# A helical minibinder for GlbO

The starting design is a 92-residue minibinder that lays three helices against GlbO, a group 2 truncated hemoglobin from Actinomycetota. All structures and binding outcomes here are computed predictions, not laboratory measurements.

Target sequence: MANVSQPNPQPASTPATFYEEVGGAPTFAQLTARFYEEVAKDELLRPLYPEEDLGPAERRLRMFLEQYWGGPHTYSDERGHPRLRMRHVPFHVGPLERDAWLRCMHIAIGSIDAATLDDDHRTALINYMEMAANSLVNSPL

Starting design: SSEYERHVDRMRELVPQADGAVLYALFMYFDSMDGATLEDIRFALEELERGLAAGGRAIPNSPSAEFDATLQQMFSDELDDFEREYRERAAQ

Structure prediction before any mutation:
């Protein structure tokens, strides 16, 4: 847990961050593990990752999402990551890849039980991921 | 300066305007691509501009302003890493 919390819109003595409310690290680990299980099987998304092992990509996404939702600052603290695994030809992400990404993410979010991710938090995650995925499409295909 | 460096400079101007959703999408792209190449930095700049045009803009006094600022700083640092790597390759 970070020594300094990021400020959030809640008053200082109020309930925990979104990250804490949904179960913290175990929940985000489940989310990103299942997401990348689905990515590994997806014929549109898998080729976007040149590495055979998706573990580094999974850990980067997990730390990013944790920090975005009010968790530890691990992603920003580990700056200076190597770029060697990102050698490949340029690739455009189109509507088909966006849809595949959302399909994988919906499966991952759906894998988290209701006791861990109640309806309000689940809706917030889904809405965010839909907005993020719609920002991926960069050209008409 | 090179076309690559001009694109990075343009992105540095735009990143403070971007909200977390736009920056998240760009981070997801960079998890898959090589930001130290001209083709990838061109693509990233187009995506940043498109996201801003689609309404993915940071609002300074919103409840999410500190989250947006954190992601903006992280993305700016990522651009510095890409530019450093680009220059190292060009010097080979």

On binder helix 2, Y24, F27 and M28 cover a hydrophobic patch including target F64, W101, Y128 and L136. Helix 3 meets target N138, while helix 4 runs from target Y68 toward several arginines. Each mutant is built on, and compared with, the best design so far, called the parent sequence.

## The rim of the interface

The first mutant combines D40F and F82Y, at residues that graze target P90 and R83, respectively. Its predicted binding trails that of the parent sequence. No reliable pose emerges to explain why.

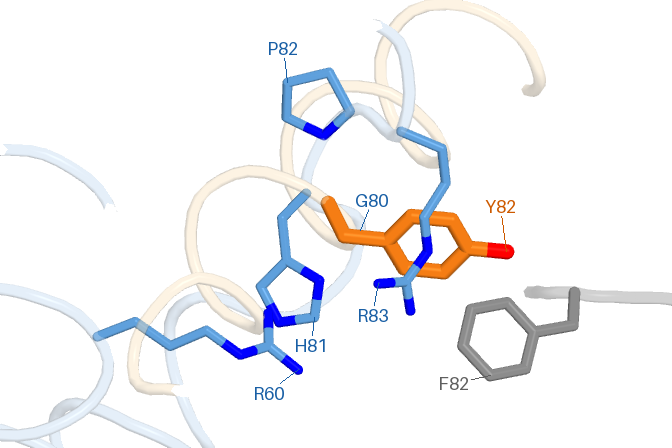
F82Y overlaid on the parent pose near target P82 and R83, with the old side chain gray, the new one orange and target residues blue. In every panel, a dashed line is a polar contact in that particular model; the discussion ignores those that don't recur across predictions.

M33R and D34I alter a binder loop that brushes target R87 and H88. Together they are a predicted setback. The placement is uncertain, though adding positive charge and removing an acid near target R87 could be unfavorable.

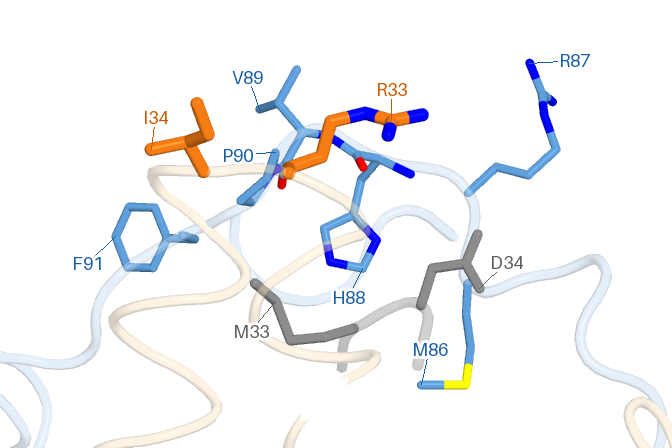
M33R and D34I overlaid on the parent pose near target R87 and H88.

D40L alone replaces the acid that skims target P90. It leaves the modelled hold looser, with no dependable pose. Both hydrophobic replacements appear in poorer mutants, suggesting that this position prefers a polar residue.

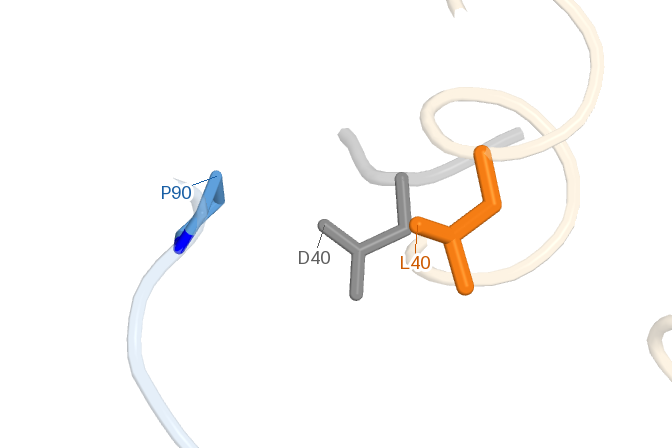
D40L overlaid on the parent pose beside target P90.

A25K, F43Y and F82N change residues that respectively rest on target S135, lean on N138 and graze R83. Computed binding falls behind the parent sequence. The pose is unresolved, but lysine may be too large for the alanine's space.

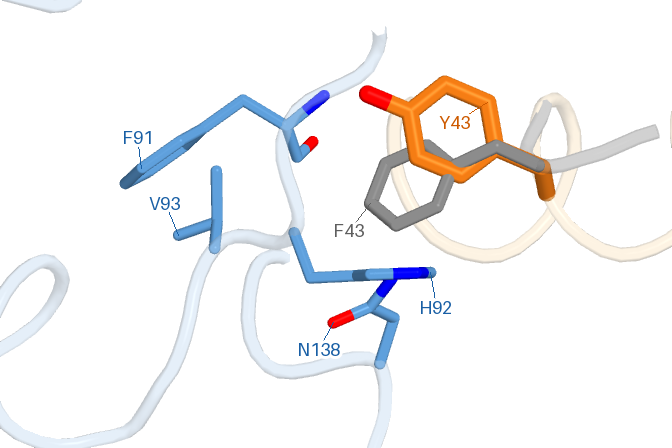
F43Y overlaid on the parent pose near target F91 and N138.

S32R lengthens a residue in faint contact with target M86 and H88. It is predicted to be a neutral change and is not kept. The arginine's partners cannot be assigned reliably.

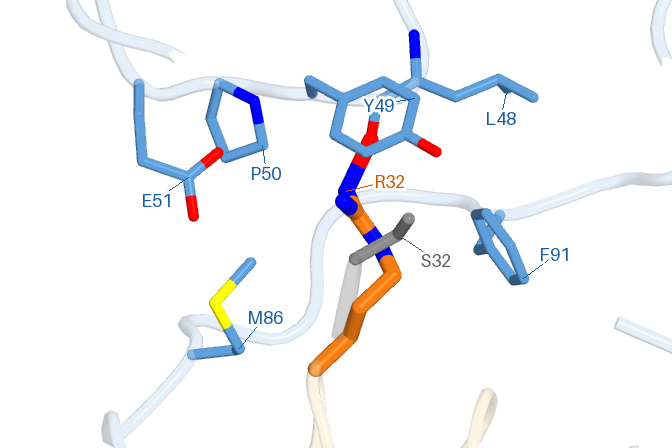
S32R near target Y49, M86 and F91.

E78F removes an acid that forms salt bridges with target R60 and R83. The expected hold stays about as it was, and E78 is retained. In a shifted pose, F78 lies against target R79 and binder A21 reaches target M131, perhaps offsetting the lost bridges.

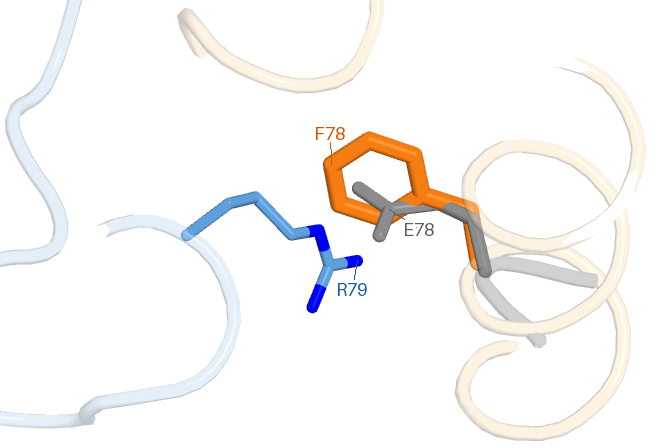
E78F beside target R79, with the old binder overlaid on the new pose.

P63T changes a loop residue with no consistent partner, and D81T one that skims target R79 and G80. Predicted binding is below that of the parent sequence. With no trustworthy pose, the cause stays open.

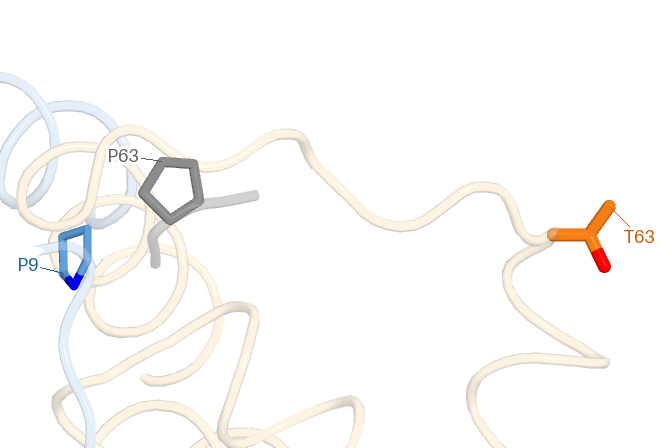
P63T overlaid on the parent pose near target P9.

## The hydrophobic patch and its borders

The next mutant carries Y24F, F67R and F75I. Y24 sits among target F64, L65, Y128 and A132, F67 brushes target Y68, and F75 has no regular partner. The set is a large predicted improvement and becomes the parent sequence.

The binder shifts, with F24 now reaching target L61 and W101, R67 lying against target Y68 and W69, and D40 pairing with target R87. Dropping the tyrosine hydroxyl plausibly spares the cost of burying a polar group, and arginine can stack on aromatic rings. No mutation is tested alone, so the credit cannot be divided.

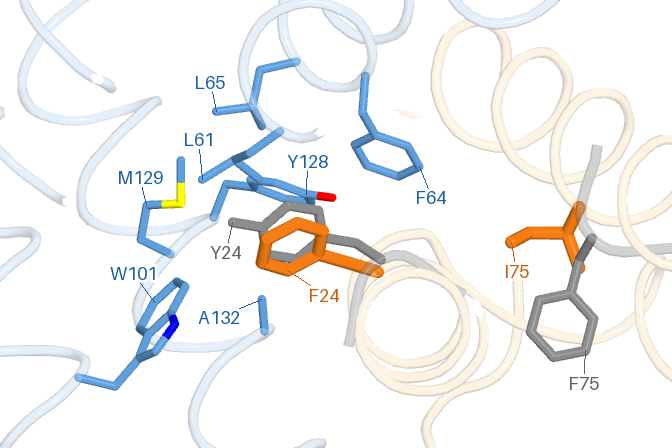
Y24F and F75I, with target L61, F64, W101 and Y128.

F24P, R67H and D68G replace the ring in the patch, the arginine on target Y68 and W69, and an acid grazing target Y68. The modelled hold is far looser, and no clear pose remains. Proline probably both vacates the patch and disturbs helix 2, though the other mutations may contribute.

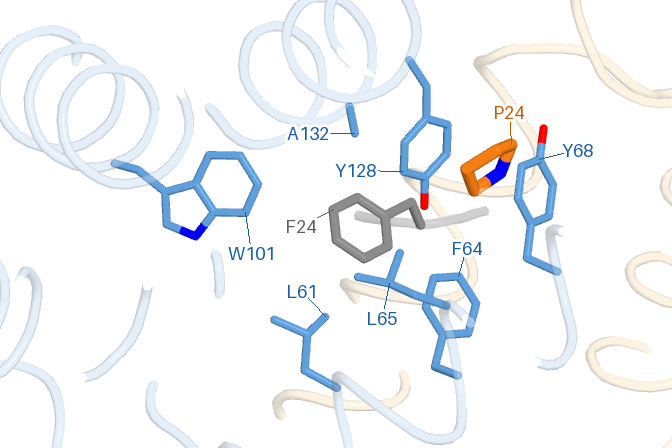
F24P among target L61, F64, W101 and Y128.

G20A alters a residue whose backbone hydrogen-bonds to target Y128, while R67Q replaces the partner of target Y68 and W69. Computed binding trails the parent sequence. A20 only brushes target Y68, and Q67 bonds to that residue's backbone but leaves target W69. These lost contacts, along with the broken bridge from D40 to target R87, may outweigh the gains.

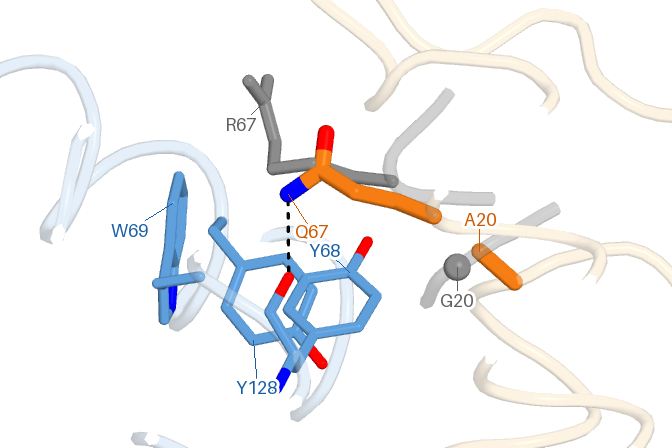
R67Q and G20A with target Y68, W69 and Y128.

S32Y, R50Q and R67H come together. S32 skims the target loop around M86, R50 bonds to the backbone of target V137, and R67 covers target Y68 and W69. The combination is a predicted setback. Y32 gains a hydrogen bond to target Y49 and H67 keeps both aromatic partners, but Q50 loses touch with the target, which may account for the cost.

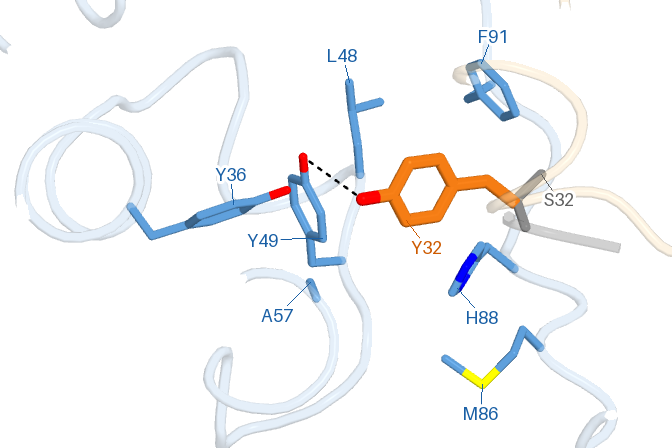
S32Y near target Y49 and F91.

D19M, G20Q and R50Y change residues that respectively graze target M131, bond to Y128 and bond to V137. They leave the expected hold much looser. The binder cannot be placed with confidence, but crowding at position 20 and loss of the arginine's bond are both plausible causes.

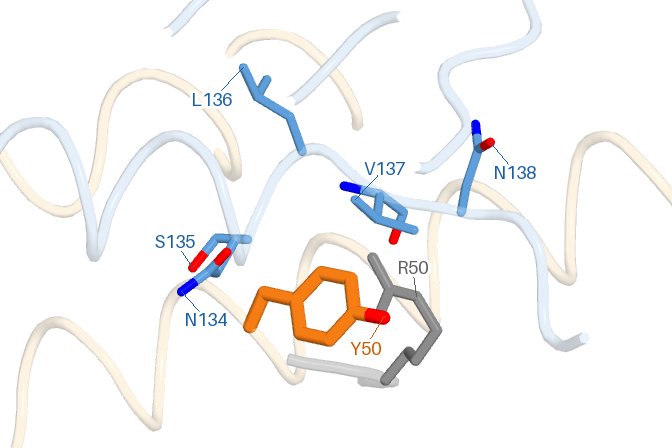
R50Y overlaid on the parent pose near target V137 and N138.

## The target's S135 to N138 stretch and flanking contacts

F30Q replaces a ring that brushes target R83, and G51K adds a side chain where there is no lasting contact. Predicted binding surpasses that of the parent sequence, and both mutations are carried forward. K51 hydrogen-bonds to the backbone of target S135 and V137, while Q30 only grazes target Y75. Binder A21 also gains a backbone bond to target S135. Lysine suits the free carbonyls at a helix end, making it the likelier contributor, although it is not tested alone.

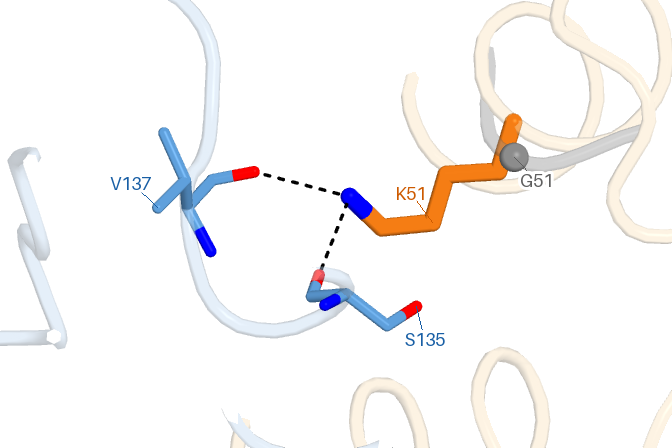
G51K with target S135 and V137.

The next mutant has Y29L, S32Y and R67H. Y29 and S32 rest on target F91, Y29 also bonds to the backbone of target L136, and R67 lies on target Y68 and W69. The set is a large computed setback. The pose moves and Y32 settles against target L48, Y49 and F91, but L29 hardly reaches the target and H67 leaves target W69. Added contact at the rim apparently cannot make up for these losses.

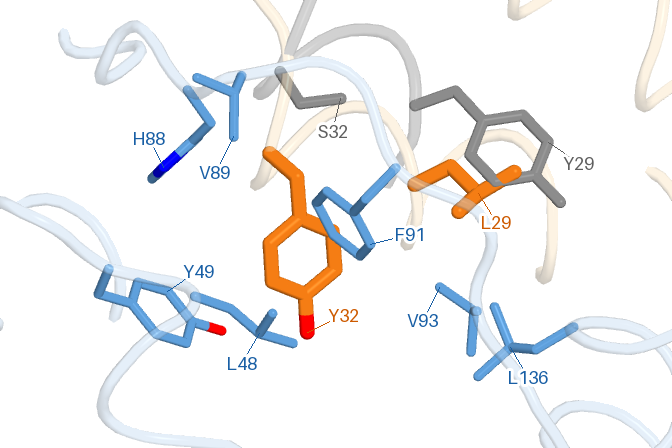
S32Y and Y29L near target Y49, F91 and L136.

E78M removes an acid that now leans on target R79 and pairs with target R85. The modelled hold loosens. M78 finds no stable partner, whereas the earlier phenylalanine lay against target R79, so losing the charge may be tolerable only when other contacts compensate.

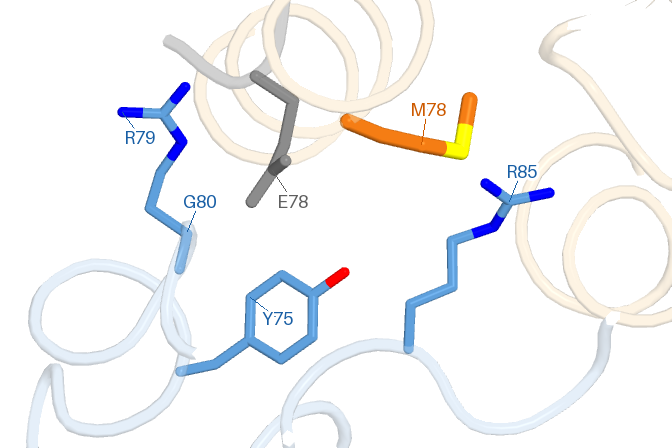
E78M near target R79 and R85.

A25G trims a residue resting on target S135 and L136, and Y29L removes the ring that meets target F91 and L136. Predicted binding falls short of the parent sequence. L29 touches target W101 and L136 in a shifted pose, but binder F24 and F27 both leave target L61. The missing tyrosine hydrogen bond or a more flexible helix could be responsible.

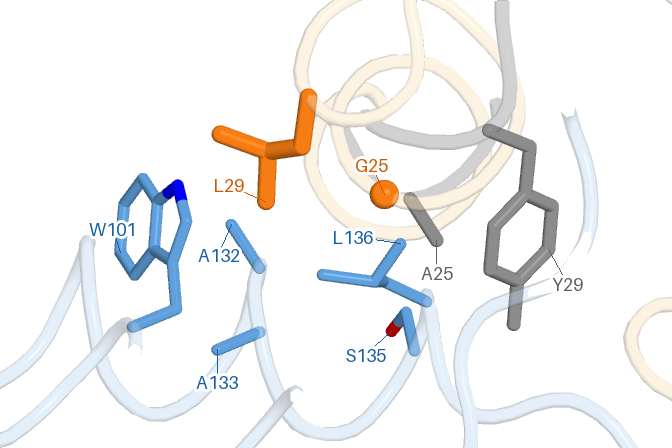
Y29L and A25G near target W101, S135 and L136, with the old binder overlaid on the new pose.

## Helix 4 and the surface around target Y68

R50H and D68V replace residues that hydrogen-bond to the backbone of target V137 and to target Y68, respectively. The pair is a major predicted setback. No convincing pose results, but histidine may lack the reach for the first bond, and a valine side chain cannot form the second.

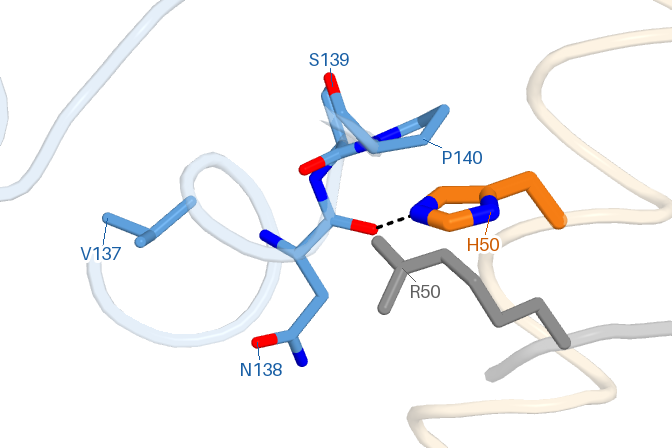
R50H near target V137, N138 and S139.

M33A shortens a residue skimming target R85 and R87, while R50Q and R67H again change the partners of target V137 and of Y68 and W69. The computed hold is far looser. A33 and H67 keep similar contacts, but Q50 disengages, the pose shifts, and binder A21 and Y29 lose their hydrogen bonds. Every mutant lacking R50 fares worse, which suggests an anchoring role, though each carries other mutations.

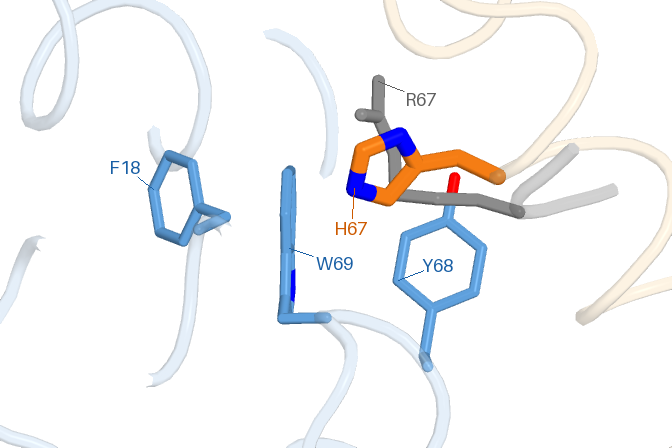
R67H with target Y68 and W69.

L71G removes a side chain that sits against target F64 and Y68. Predicted binding far surpasses that of the parent sequence, and the mutation is kept. G71 only grazes target Y68, yet binder F24 regains target Y128, F27 reaches target R60, and F43 meets target N138, while Y29 loses its bond to target L136. The leucine may have acted as a wedge that kept other residues from seating fully.

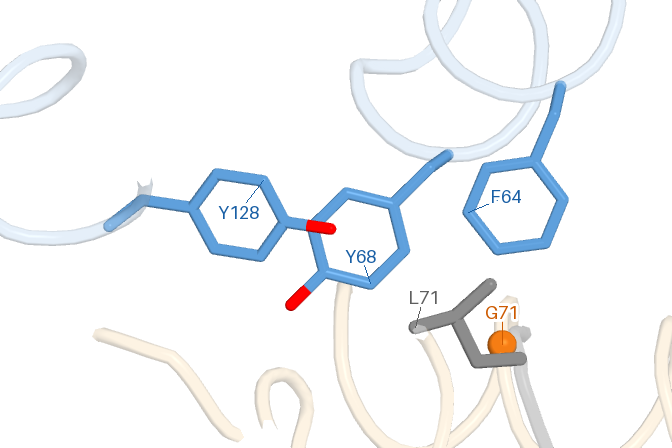
L71G near target F64, Y68 and Y128.

## The whole interface

The best design carries Y24F, F30Q, G51K, F67R, L71G and F75I. Its interface is modelled with confidence, and it is predicted to bind far better than the starting design.

Final design: SSEYERHVDRMRELVPQADGAVLFALFMYQDSMDGATLEDIRFALEELERKLAAGGRAIPNSPSAERDATGQQMISDELDDFEREYRERAAQ

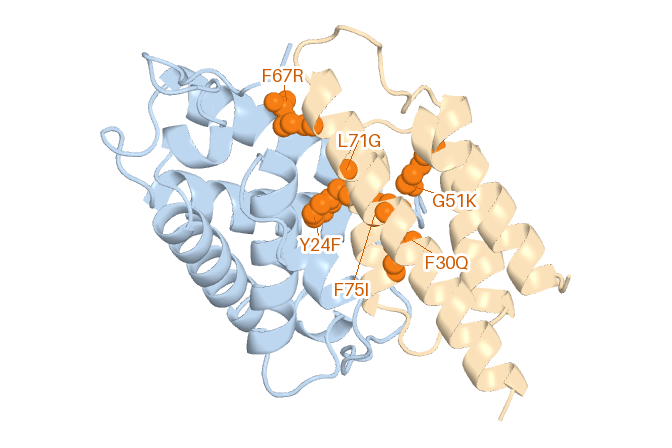
The final complex, with the target pale blue, the binder pale orange and side chains that differ from the start as orange spheres.

The predictions favor a hydrophobic center on binder helix 2, with F24, F27 and M28 covering target L61, F64, W101 and L136, and small residues at binder positions 20, 21 and 25. On helix 4 they favor glycine over leucine at 71, the clearest gain from a single mutation, with M74 covering target F64 and Y68.

Around that center, they favor long charged side chains. Binder R50 and K51 reach the backbone of target V137 and S135, R67 lies across target Y68 and W69, and the acids D31, E78, D81 and E85 face target R60, R79 and R85.

Single mutations argue against leucine at binder position 40 and methionine at 78. Combined mutants argue, less directly, against proline at 24, larger residues at 20, and replacing Y29, R50 or R67.